# Mutating a minibinder against a Nocardia DUF3558 protein

The target is a DUF3558 domain-containing protein from Nocardia.

Target sequence: MGFAIATAMALVGCESSSSEGDMFPSSPLPAAEPSLAASVPQGYDPCKDISAEVLASENLTLRGQADAEADGGVKWRGCRYGRSDGYVVSIRATNLTVEVVRGKQLPEAQEFTIAGRRAISTRQFDGPYIKEACTVDVSMQGGSLEFNLNNPASNRDTGSVDSCELARRLTEKVVPTMPATA

Starting minibinder: MDLLKLSDAELYWIYQNRQDYLEDKKDGDSYASPERRKLYEEFYDLLKDNPKFRKRFEKIKQKNPFPPIEYYLR

Computed backbone of the complex, before any changes:
């Protein structure tokens, strides 16, 4: 008697309960959620761990925090640095991996290796300002360290240099100093 | 330059650079050429004076309420 409730309710108590005798896949290919970690990588803090020598060699000073979030659980934690009449760069740990960034098929994507780590450089857009912005993502455990560099051509100090050249130069100074476990 | 023809990613990038310029200028620590300052003024005037553009740009900001918008405007 009371089990009538139990039979129907127990059967339907899970989302797969509609599956009694039904074995065809319903139209859902559940879109494989991007395999993002729940949080940004913890092994390197770009606000604290970049050596004063590296920052001085690029004439960079701290300009503020650059934390951000986006749809799909994407997260950034880090800081913005800049140089007088020169480029500005946000350096952030993110749960985006190099593989995920590669899958975005952004303009001018180039893969390379720095200090044994996979890396990718990209542009965020096509058009007349394409050389003024560059992003480099360098693999970390659980995501990447991302260098998002803006270099308007009007900058007196660095404006004649392609933003990806600047980003690679900076990345080549920072990344070798990272702990191997990062 | 016709700002209305730029992509959403380009418009947001101009916005970010204008904000960085203004922030750094408070400290006497930034430069923009006369041509670049005119671009920033045109962008600001378009936001101020064109409600359709302002509504478009508000949507760009809503998709990405924080500065790094680049990865999801694609």
């Amino acid at each position: 008697m009371g089990f009538a409730i139990a039979t129907a309710m127990a059967l339907v108590g899970c989302e797969s309960s509609s599956s009694e005798g039904d074995m065809f896949p319903s139209s859902p290919l559940p879109a494989a959620e991007p395999s993002l970690a729940a949080s940004v990588p913890q092994g390197y803090d770009p606000c604290k761990d970049i050596s004063a020598e590296v920052l001085a060699s690029e004439n960079l000073t701290l300009r503020g925090q650059a934390d951000a979030e986006a749809d799909g659980g994407v997260k950034w934690r880090g800081c913005r640095y800049g140089r007088s009449d020169g480029y500005v760069v946000s350096i952030r740990a993110t749960n985006l991996t190099v593989e995920v960034v590669r899958g975005k098929q952004l303009p001018e994507a180039q893969e390379f290796t720095i200090a044994g780590r996979r890396a990718i450089s990209t542009r965020q857009f096509d058009g007349p300002y394409i050389k003024e912005a560059c992003t480099v993502d360098v693999s970390m455990q659980g995501g990447s360290l991302e260098f998002n560099l803006n270099n308007p051509a009007s900058n007196r100090d660095t404006g004649s240099v392609d933003s990806c050249e600047l980003a690679r130069r900076l990345t080549e100074k920072v990344v070798p100093t990272m702990p191997a476990t990062a | 330059m016709d700002l209305l023809k730029l992509s959403d990613a380009e418009l947001y990038w101009i916005y970010q650079n204008r904000q960085d310029y203004l922030e750094d200028k408070k400290d006497g620590d930034s430069y923009a050429s006369p041509e670049r300052r005119k671009l920033y003024e045109e962008f600001y005037d378009l936001l101020k004076d064109n409600p359709k553009f302002r509504k478009r740009f508000e949507k760009i900001k809503q998709k990405n309420p924080f500065p790094p918008i680049e990865y999801y405007l694609r």

Nothing here is measured experimentally: all structures and binding effects are computed predictions.

## Mutant 1: W13Y, P68D, E70R

Binder Trp13, in helix 1, rests against target Phe125, Tyr129, Glu132 and Ala133 and hydrogen-bonds to Asn150. In the binder's C-terminal loop, Pro68 lies on target Ala68, Trp76 and Arg92, while Glu70 grazes Gln124. With these mutations, the binder is predicted to grip the target far better, and this mutant becomes the baseline.

The pose shifts. Tyr13 keeps the aromatic packing and hydrogen-bonds to target Glu132. Arg70 forms salt bridges with target Asp137 and Glu146, although Asp68 sits near the like charge of Glu146. The new polar bonds may help, but no single mutation can take the credit.

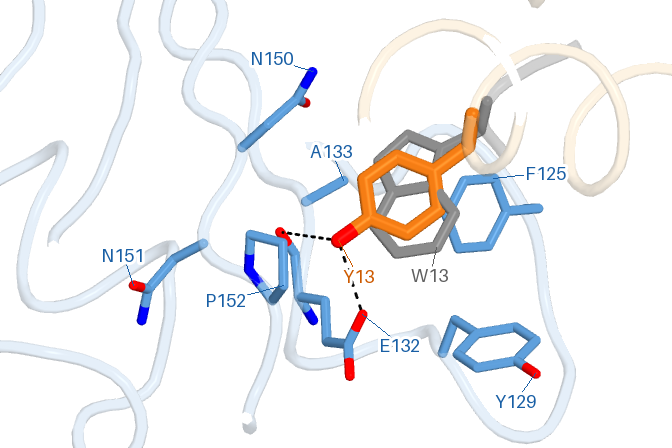
W13Y beside target Phe125, Tyr129, Glu132 and Asn150, with the old side chain gray, the new one orange and target residues blue. Dashes in these pictures mark polar contacts in a single prediction; the discussion ignores those that don't recur across predictions.

## Mutant 2: L6S, D20N, Y40K

Binder Leu6 leans on target Tyr129, Asp20 in helix 1 pairs with Arg80 and touches Val88, and Tyr40 in helix 2 brushes Pro152. The predicted effect of these mutations is that binding gets much weaker.

No reliable pose emerges. Serine offers less nonpolar surface and asparagine lacks the charge that complements Arg80, so either could contribute.

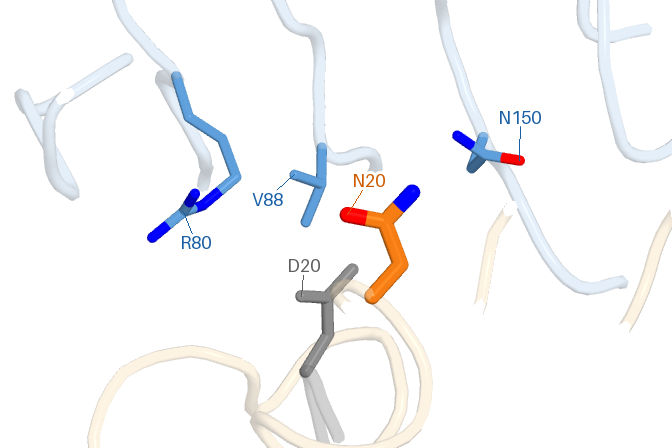
D20N with target Arg80, Val88 and Asn150.

## Mutant 3: R36D, L39F, Y71E

In binder helix 2, Arg36 forms a salt bridge with target Glu132 and Leu39 skims Tyr129. The binder's loop residue Tyr71 lies against target Val74, Leu96 and Lys104. This variant is predicted to reduce affinity sharply.

Its placement is uncertain. Plausibly, Asp36 repels target Glu132, and Glu71 brings charge to a partly nonpolar patch.

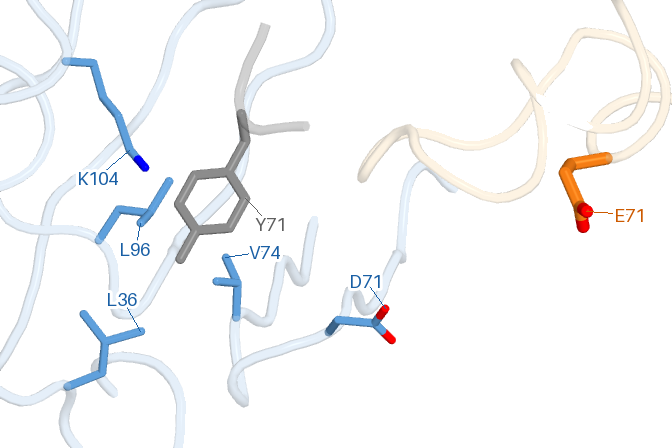
Y71E near target Val74, Leu96 and Lys104, with the mutant laid onto the baseline pose.

## Mutant 4: Y13N, F66W, P67D

Binder Tyr13 packs around target Phe125 and Tyr129 and bonds to Glu132. In the binder's loop, Phe66 lightly touches target Ala68, Arg80, Ser90 and Arg92, and Pro67 rests on Arg92. Following these mutations, predicted binding is essentially unaltered, so the baseline stays.

In a shifted pose, Asn13 retains only target Phe125, Trp66 meets Asn148, and Asp67 pairs with Arg92. Gains in the loop may offset losses along helix 1.

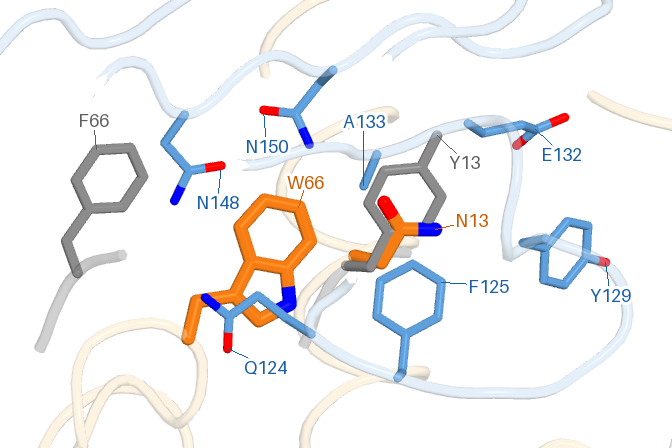
Y13N and F66W with target residues including Phe125, Tyr129, Glu132 and Asn148.

## Mutant 5: E10D, Y13F, R36M

Binder Glu10, in helix 1, lies on target Phe125, while Tyr13 and Arg36 both engage Glu132. With these mutations, the binder is expected to grip the target far worse.

The complex cannot be modelled with confidence. Phenylalanine lacks the hydroxyl and methionine the charge, so losing both side-chain partners of target Glu132 is a plausible cause.

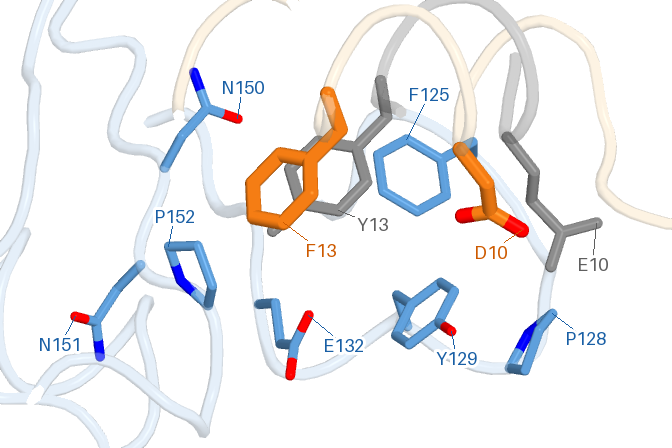
Y13F and E10D with target residues including Phe125, Tyr129 and Glu132.

## Mutant 6: A9E, E10V, R70A

Binder Ala9 and Glu10 both contact target Phe125 from helix 1. Arg70 touches target Leu106 and Gln124, hydrogen-bonds to Thr122 and Thr135, and pairs with Asp137 and Glu146. The computed effect is that binding gets stronger, and this mutant becomes the baseline.

Glu9 stays on target Phe125, Val10 reaches Tyr129 as well, and Ala70 has no lasting contact. The pose moves, and binder Asp68 leaves target Glu146 to pair with Arg80 and Arg92. Nonpolar valine and a better-placed aspartate may explain the gain. Arg70, for all its bonds, appears dispensable in this combination.

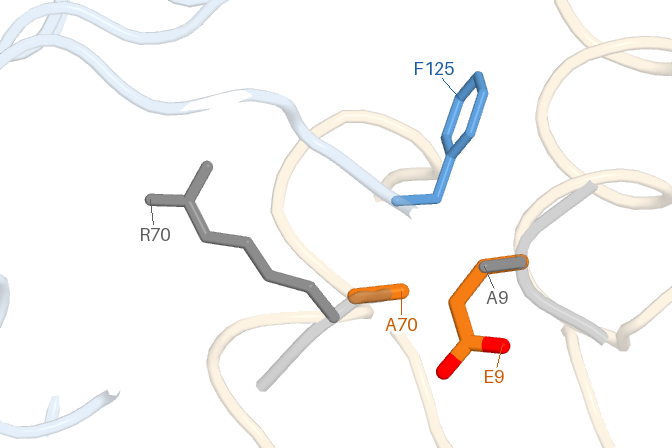
R70A and A9E with target Phe125, the old binder laid onto the new pose.

## Mutant 7: S30G, Y71F, R74N

These are binder loop positions: Ser30 grazes target Asp85, Tyr71 lies on Leu106 and Gln124, and Arg74 brushes Lys104. The variant is predicted to be affinity-neutral and is not kept.

Gly30 still grazes target Asp85, while Phe71 and Asn74 hold no stable contact. As the pose shifts, binder Asp68 loses its bonds to target Ser90 and Arg92. The contacts do not explain why this costs so little.

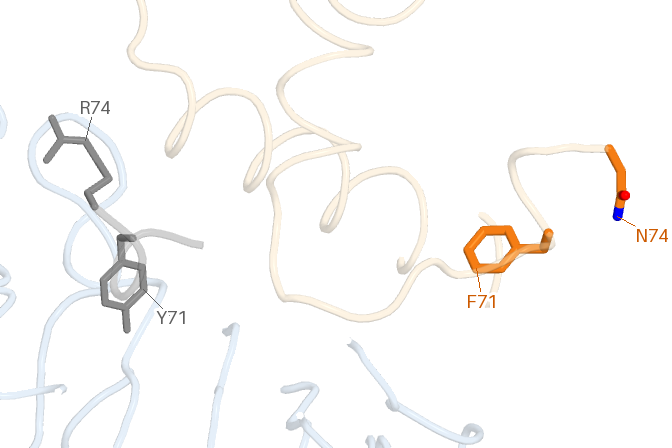
Y71F and R74N, with the old binder laid onto the new pose and no target residue near enough to draw.

## Mutant 8: L6R, Y13R, F66N

Binder Leu6 now sits on target Pro128, Tyr13 against Phe125, Tyr129 and Glu132, and Phe66 on the target's Ala66 and Ala68. Following these mutations, predicted binding is greatly reduced.

No dependable pose is found. Replacing nonpolar and aromatic side chains with polar ones probably removes too much packing at once.

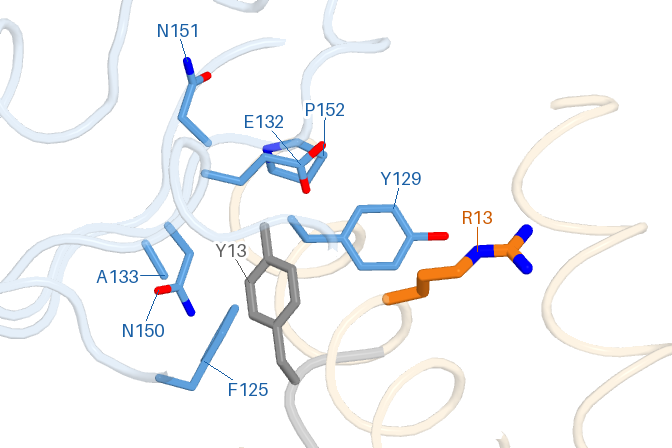
Y13R near target Phe125, Tyr129 and Glu132, with the mutant laid onto the baseline pose.

## Mutant 9: D20E

Binder Asp20 pairs with target Arg80 and touches Val88, both on strands. With D20E, the binder is predicted to grip the target about the same, and Asp20 stays.

Glu20 keeps those contacts and adds a salt bridge to target Arg63. Either acid seems to suit this basic patch; the extra reach may be offset by the cost of ordering a longer side chain.

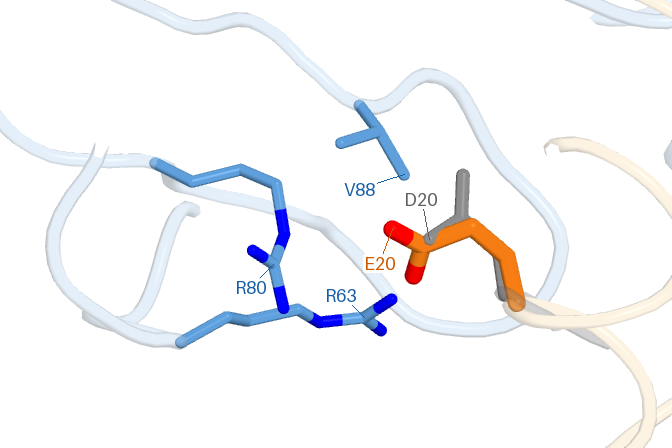
D20E with target Arg63, Arg80 and Val88.

## Mutant 10: R36L, N64Q, D68N

Binder Arg36 pairs with target Glu132 and lies against Tyr129 and Pro152, while Asn64, in a loop, has no regular partner. Asp68 pairs with target Arg80 and Arg92 and hydrogen-bonds to Ser90 and, through backbone, to Asn148. The expected effect is that binding gets far weaker.

The pose is unresolved. Removing complementary charges at separate sites may be responsible. Mutants 3 and 5 also replace Arg36 and fare badly, though none of the three tests it alone.

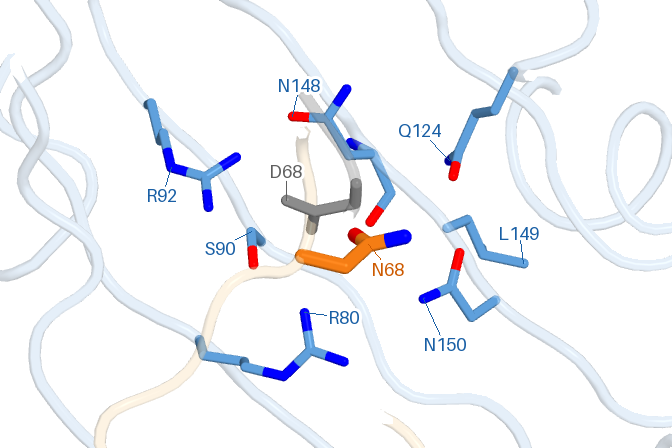
D68N near target Arg80, Ser90, Arg92 and Asn148, with the mutant laid onto the baseline pose.

## Mutant 11: Q16H, N17Y, A32L

In binder helix 1, Gln16 rests on target Arg80 and Asn17 on Pro152. The binder's loop residue Ala32 skims target Ser154. This variant is predicted to lower affinity substantially.

His16 loses its contact, Tyr17 adds a hydrogen bond to target Asn150, and Leu32 stays marginal. Binder Asp20 and Asp24 lose their salt bridges to target Arg80 and Arg63, which probably outweighs the new bond.

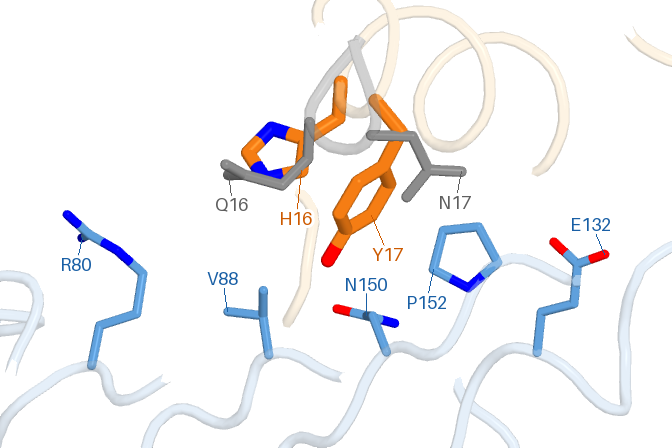
N17Y and Q16H with target residues including Arg80, Asn150 and Pro152.

## Mutant 12: D24W, Y31T, R74K

Binder Asp24, in helix 1, pairs with target Arg63. Tyr31, in the following loop, lies on target Arg156 and makes a backbone hydrogen bond to Asp85, while Arg74 brushes Lys104. Following these mutations, modelled binding is much reduced.

Trp24 and Lys74 find no stable partner, and Thr31 keeps only target Arg156. Binder Tyr72 gains a hydrogen bond to target Glu146, but Asp20 lets go of Arg80. Again, losing the acid–arginine pairs of helix 1 is a likely cause.

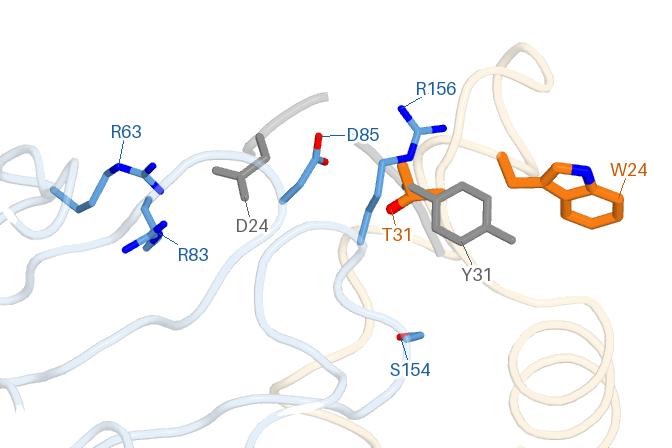
Y31T and D24W with target residues including Arg63, Asp85 and Arg156.

## Mutant 13: S30G, D68P, Y71F

Binder Ser30 grazes target Asp85, Asp68 bonds to Arg80, Ser90, Arg92 and Asn148, and Tyr71 lies on Leu106 and Gln124. With these mutations, the binder is expected to grip about as well as the baseline, which stays.

The pose shifts, Pro68 makes only a backbone hydrogen bond to target Arg92, and Gly30 and Phe71 make slight contact. Proline's rigidity may compensate for the lost salt bridges. Charge at position 68 therefore seems optional, which turns suspicion in mutant 10 toward R36L.

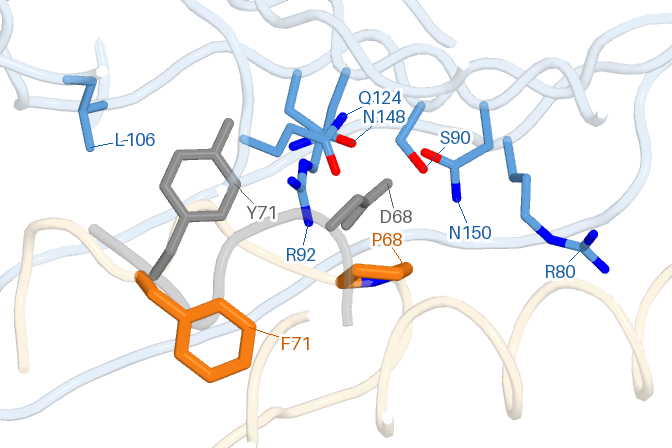
D68P and Y71F with target residues including Arg80, Arg92, Leu106 and Gln124.

## Mutant 14: D27K

Binder Asp27, in helix 1, has no persistent target contact. The predicted effect of D27K is that binding gets stronger, and this mutant becomes the baseline.

Lys27 sits near the like charge of target Arg63, and binder Asn17 and Asp20 lose packing against target Pro152 and Val88. The mutation is isolated, yet these contacts do not explain its benefit.

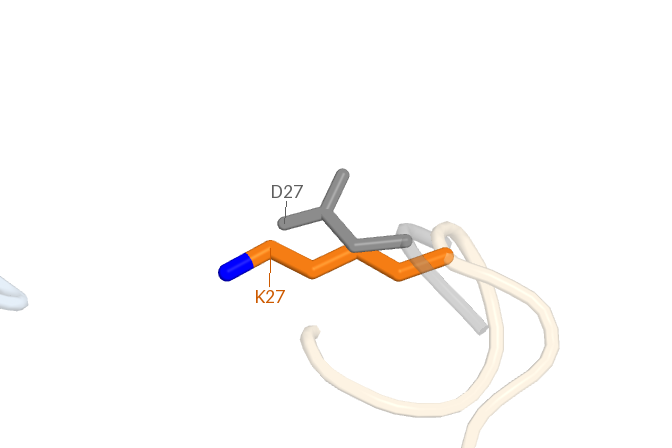
D27K, with no target residue near enough to draw.

## Mutant 15: N17M

Binder Asn17 now only skims target Glu132 and Pro152. N17M is predicted to be an affinity-neutral change and is not carried forward.

Met17 settles against target Asn150 and Pro152, but binder Tyr31 loses its backbone bond to target Asp85. The gain and loss may cancel.

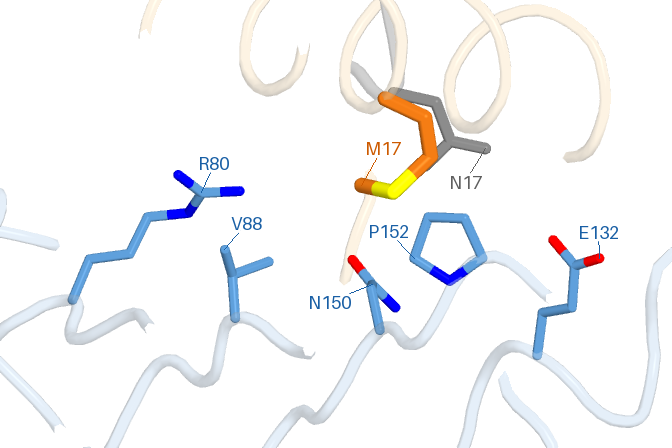
N17M with target residues including Glu132, Asn150 and Pro152.

## Mutant 16: D20E, D29E, A32L

Binder Asp20 pairs with target Arg80. In the loop after helix 1, Asp29 hydrogen-bonds to target Ser84 near the like charge of Asp85, and Ala32 skims Ser154. Following these mutations, predicted binding is reduced.

Glu20 touches only target Val88, Glu29 and Leu32 make no lasting contact, and binder Gln16 leaves target Arg80. D20E alone is neutral on the previous baseline, so the loop mutations or the combination are the likelier cause.

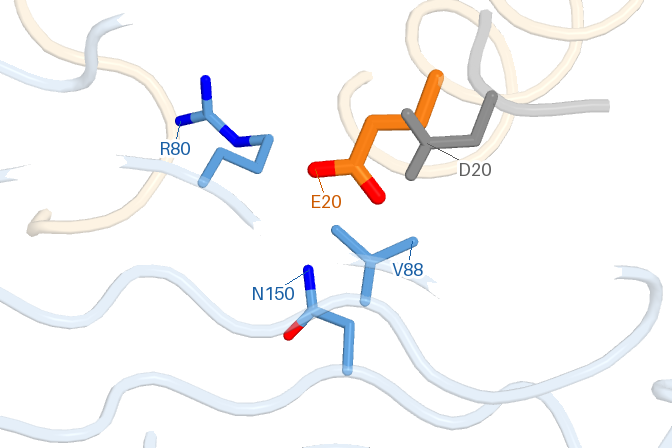
D20E with target Arg80, Val88 and Asn150.

## The resulting design

The best design is mutant 14, carrying A9E, E10V, W13Y, D27K, P68D and E70A relative to the start. Its interface is modelled confidently, and its predicted binding is far stronger than the starting binder's.

Final sequence: MDLLKLSDEVLYYIYQNRQDYLEDKKKGDSYASPERRKLYEEFYDLLKDNPKFRKRFEKIKQKNPFPDIAYYLR

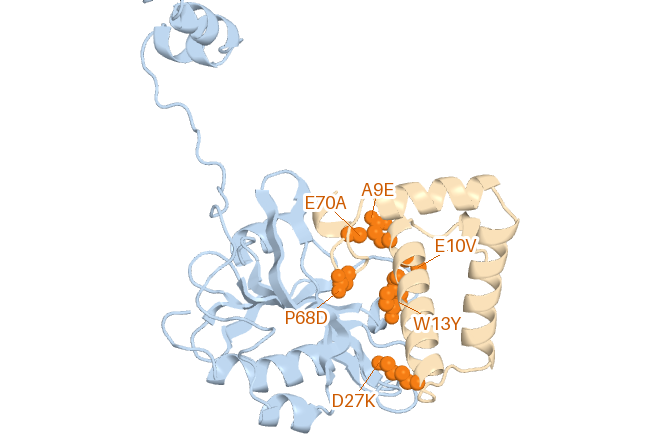
The final complex, with the target pale blue, the binder pale orange and side chains that differ from the start as orange spheres.

## What this target wants

The predictions favor nonpolar and aromatic packing on target Phe125 and Tyr129, supplied by binder Val10, Tyr13 and Ile14. They also favor polar partners for target Glu132: a hydrogen-bonding side chain at binder position 13 and arginine at 36.

Opposite target Arg80 and Arg63, the predictions favor acids at binder positions 20 and 24, with Asp29 and Tyr31 holding the target loop at Ser84 and Asp85. Lysine is preferred to aspartate at binder position 27, for unclear reasons. The binder's C-terminal loop appears more forgiving: Asp68 complements target Arg80 and Arg92, but proline is tolerated, and alanine suffices at 70.

The models argue against removing Arg36, disrupting the salt bridges of helix 1, or making several packing residues polar at once. These cautions rest on combined mutations, so they are less certain for any single position.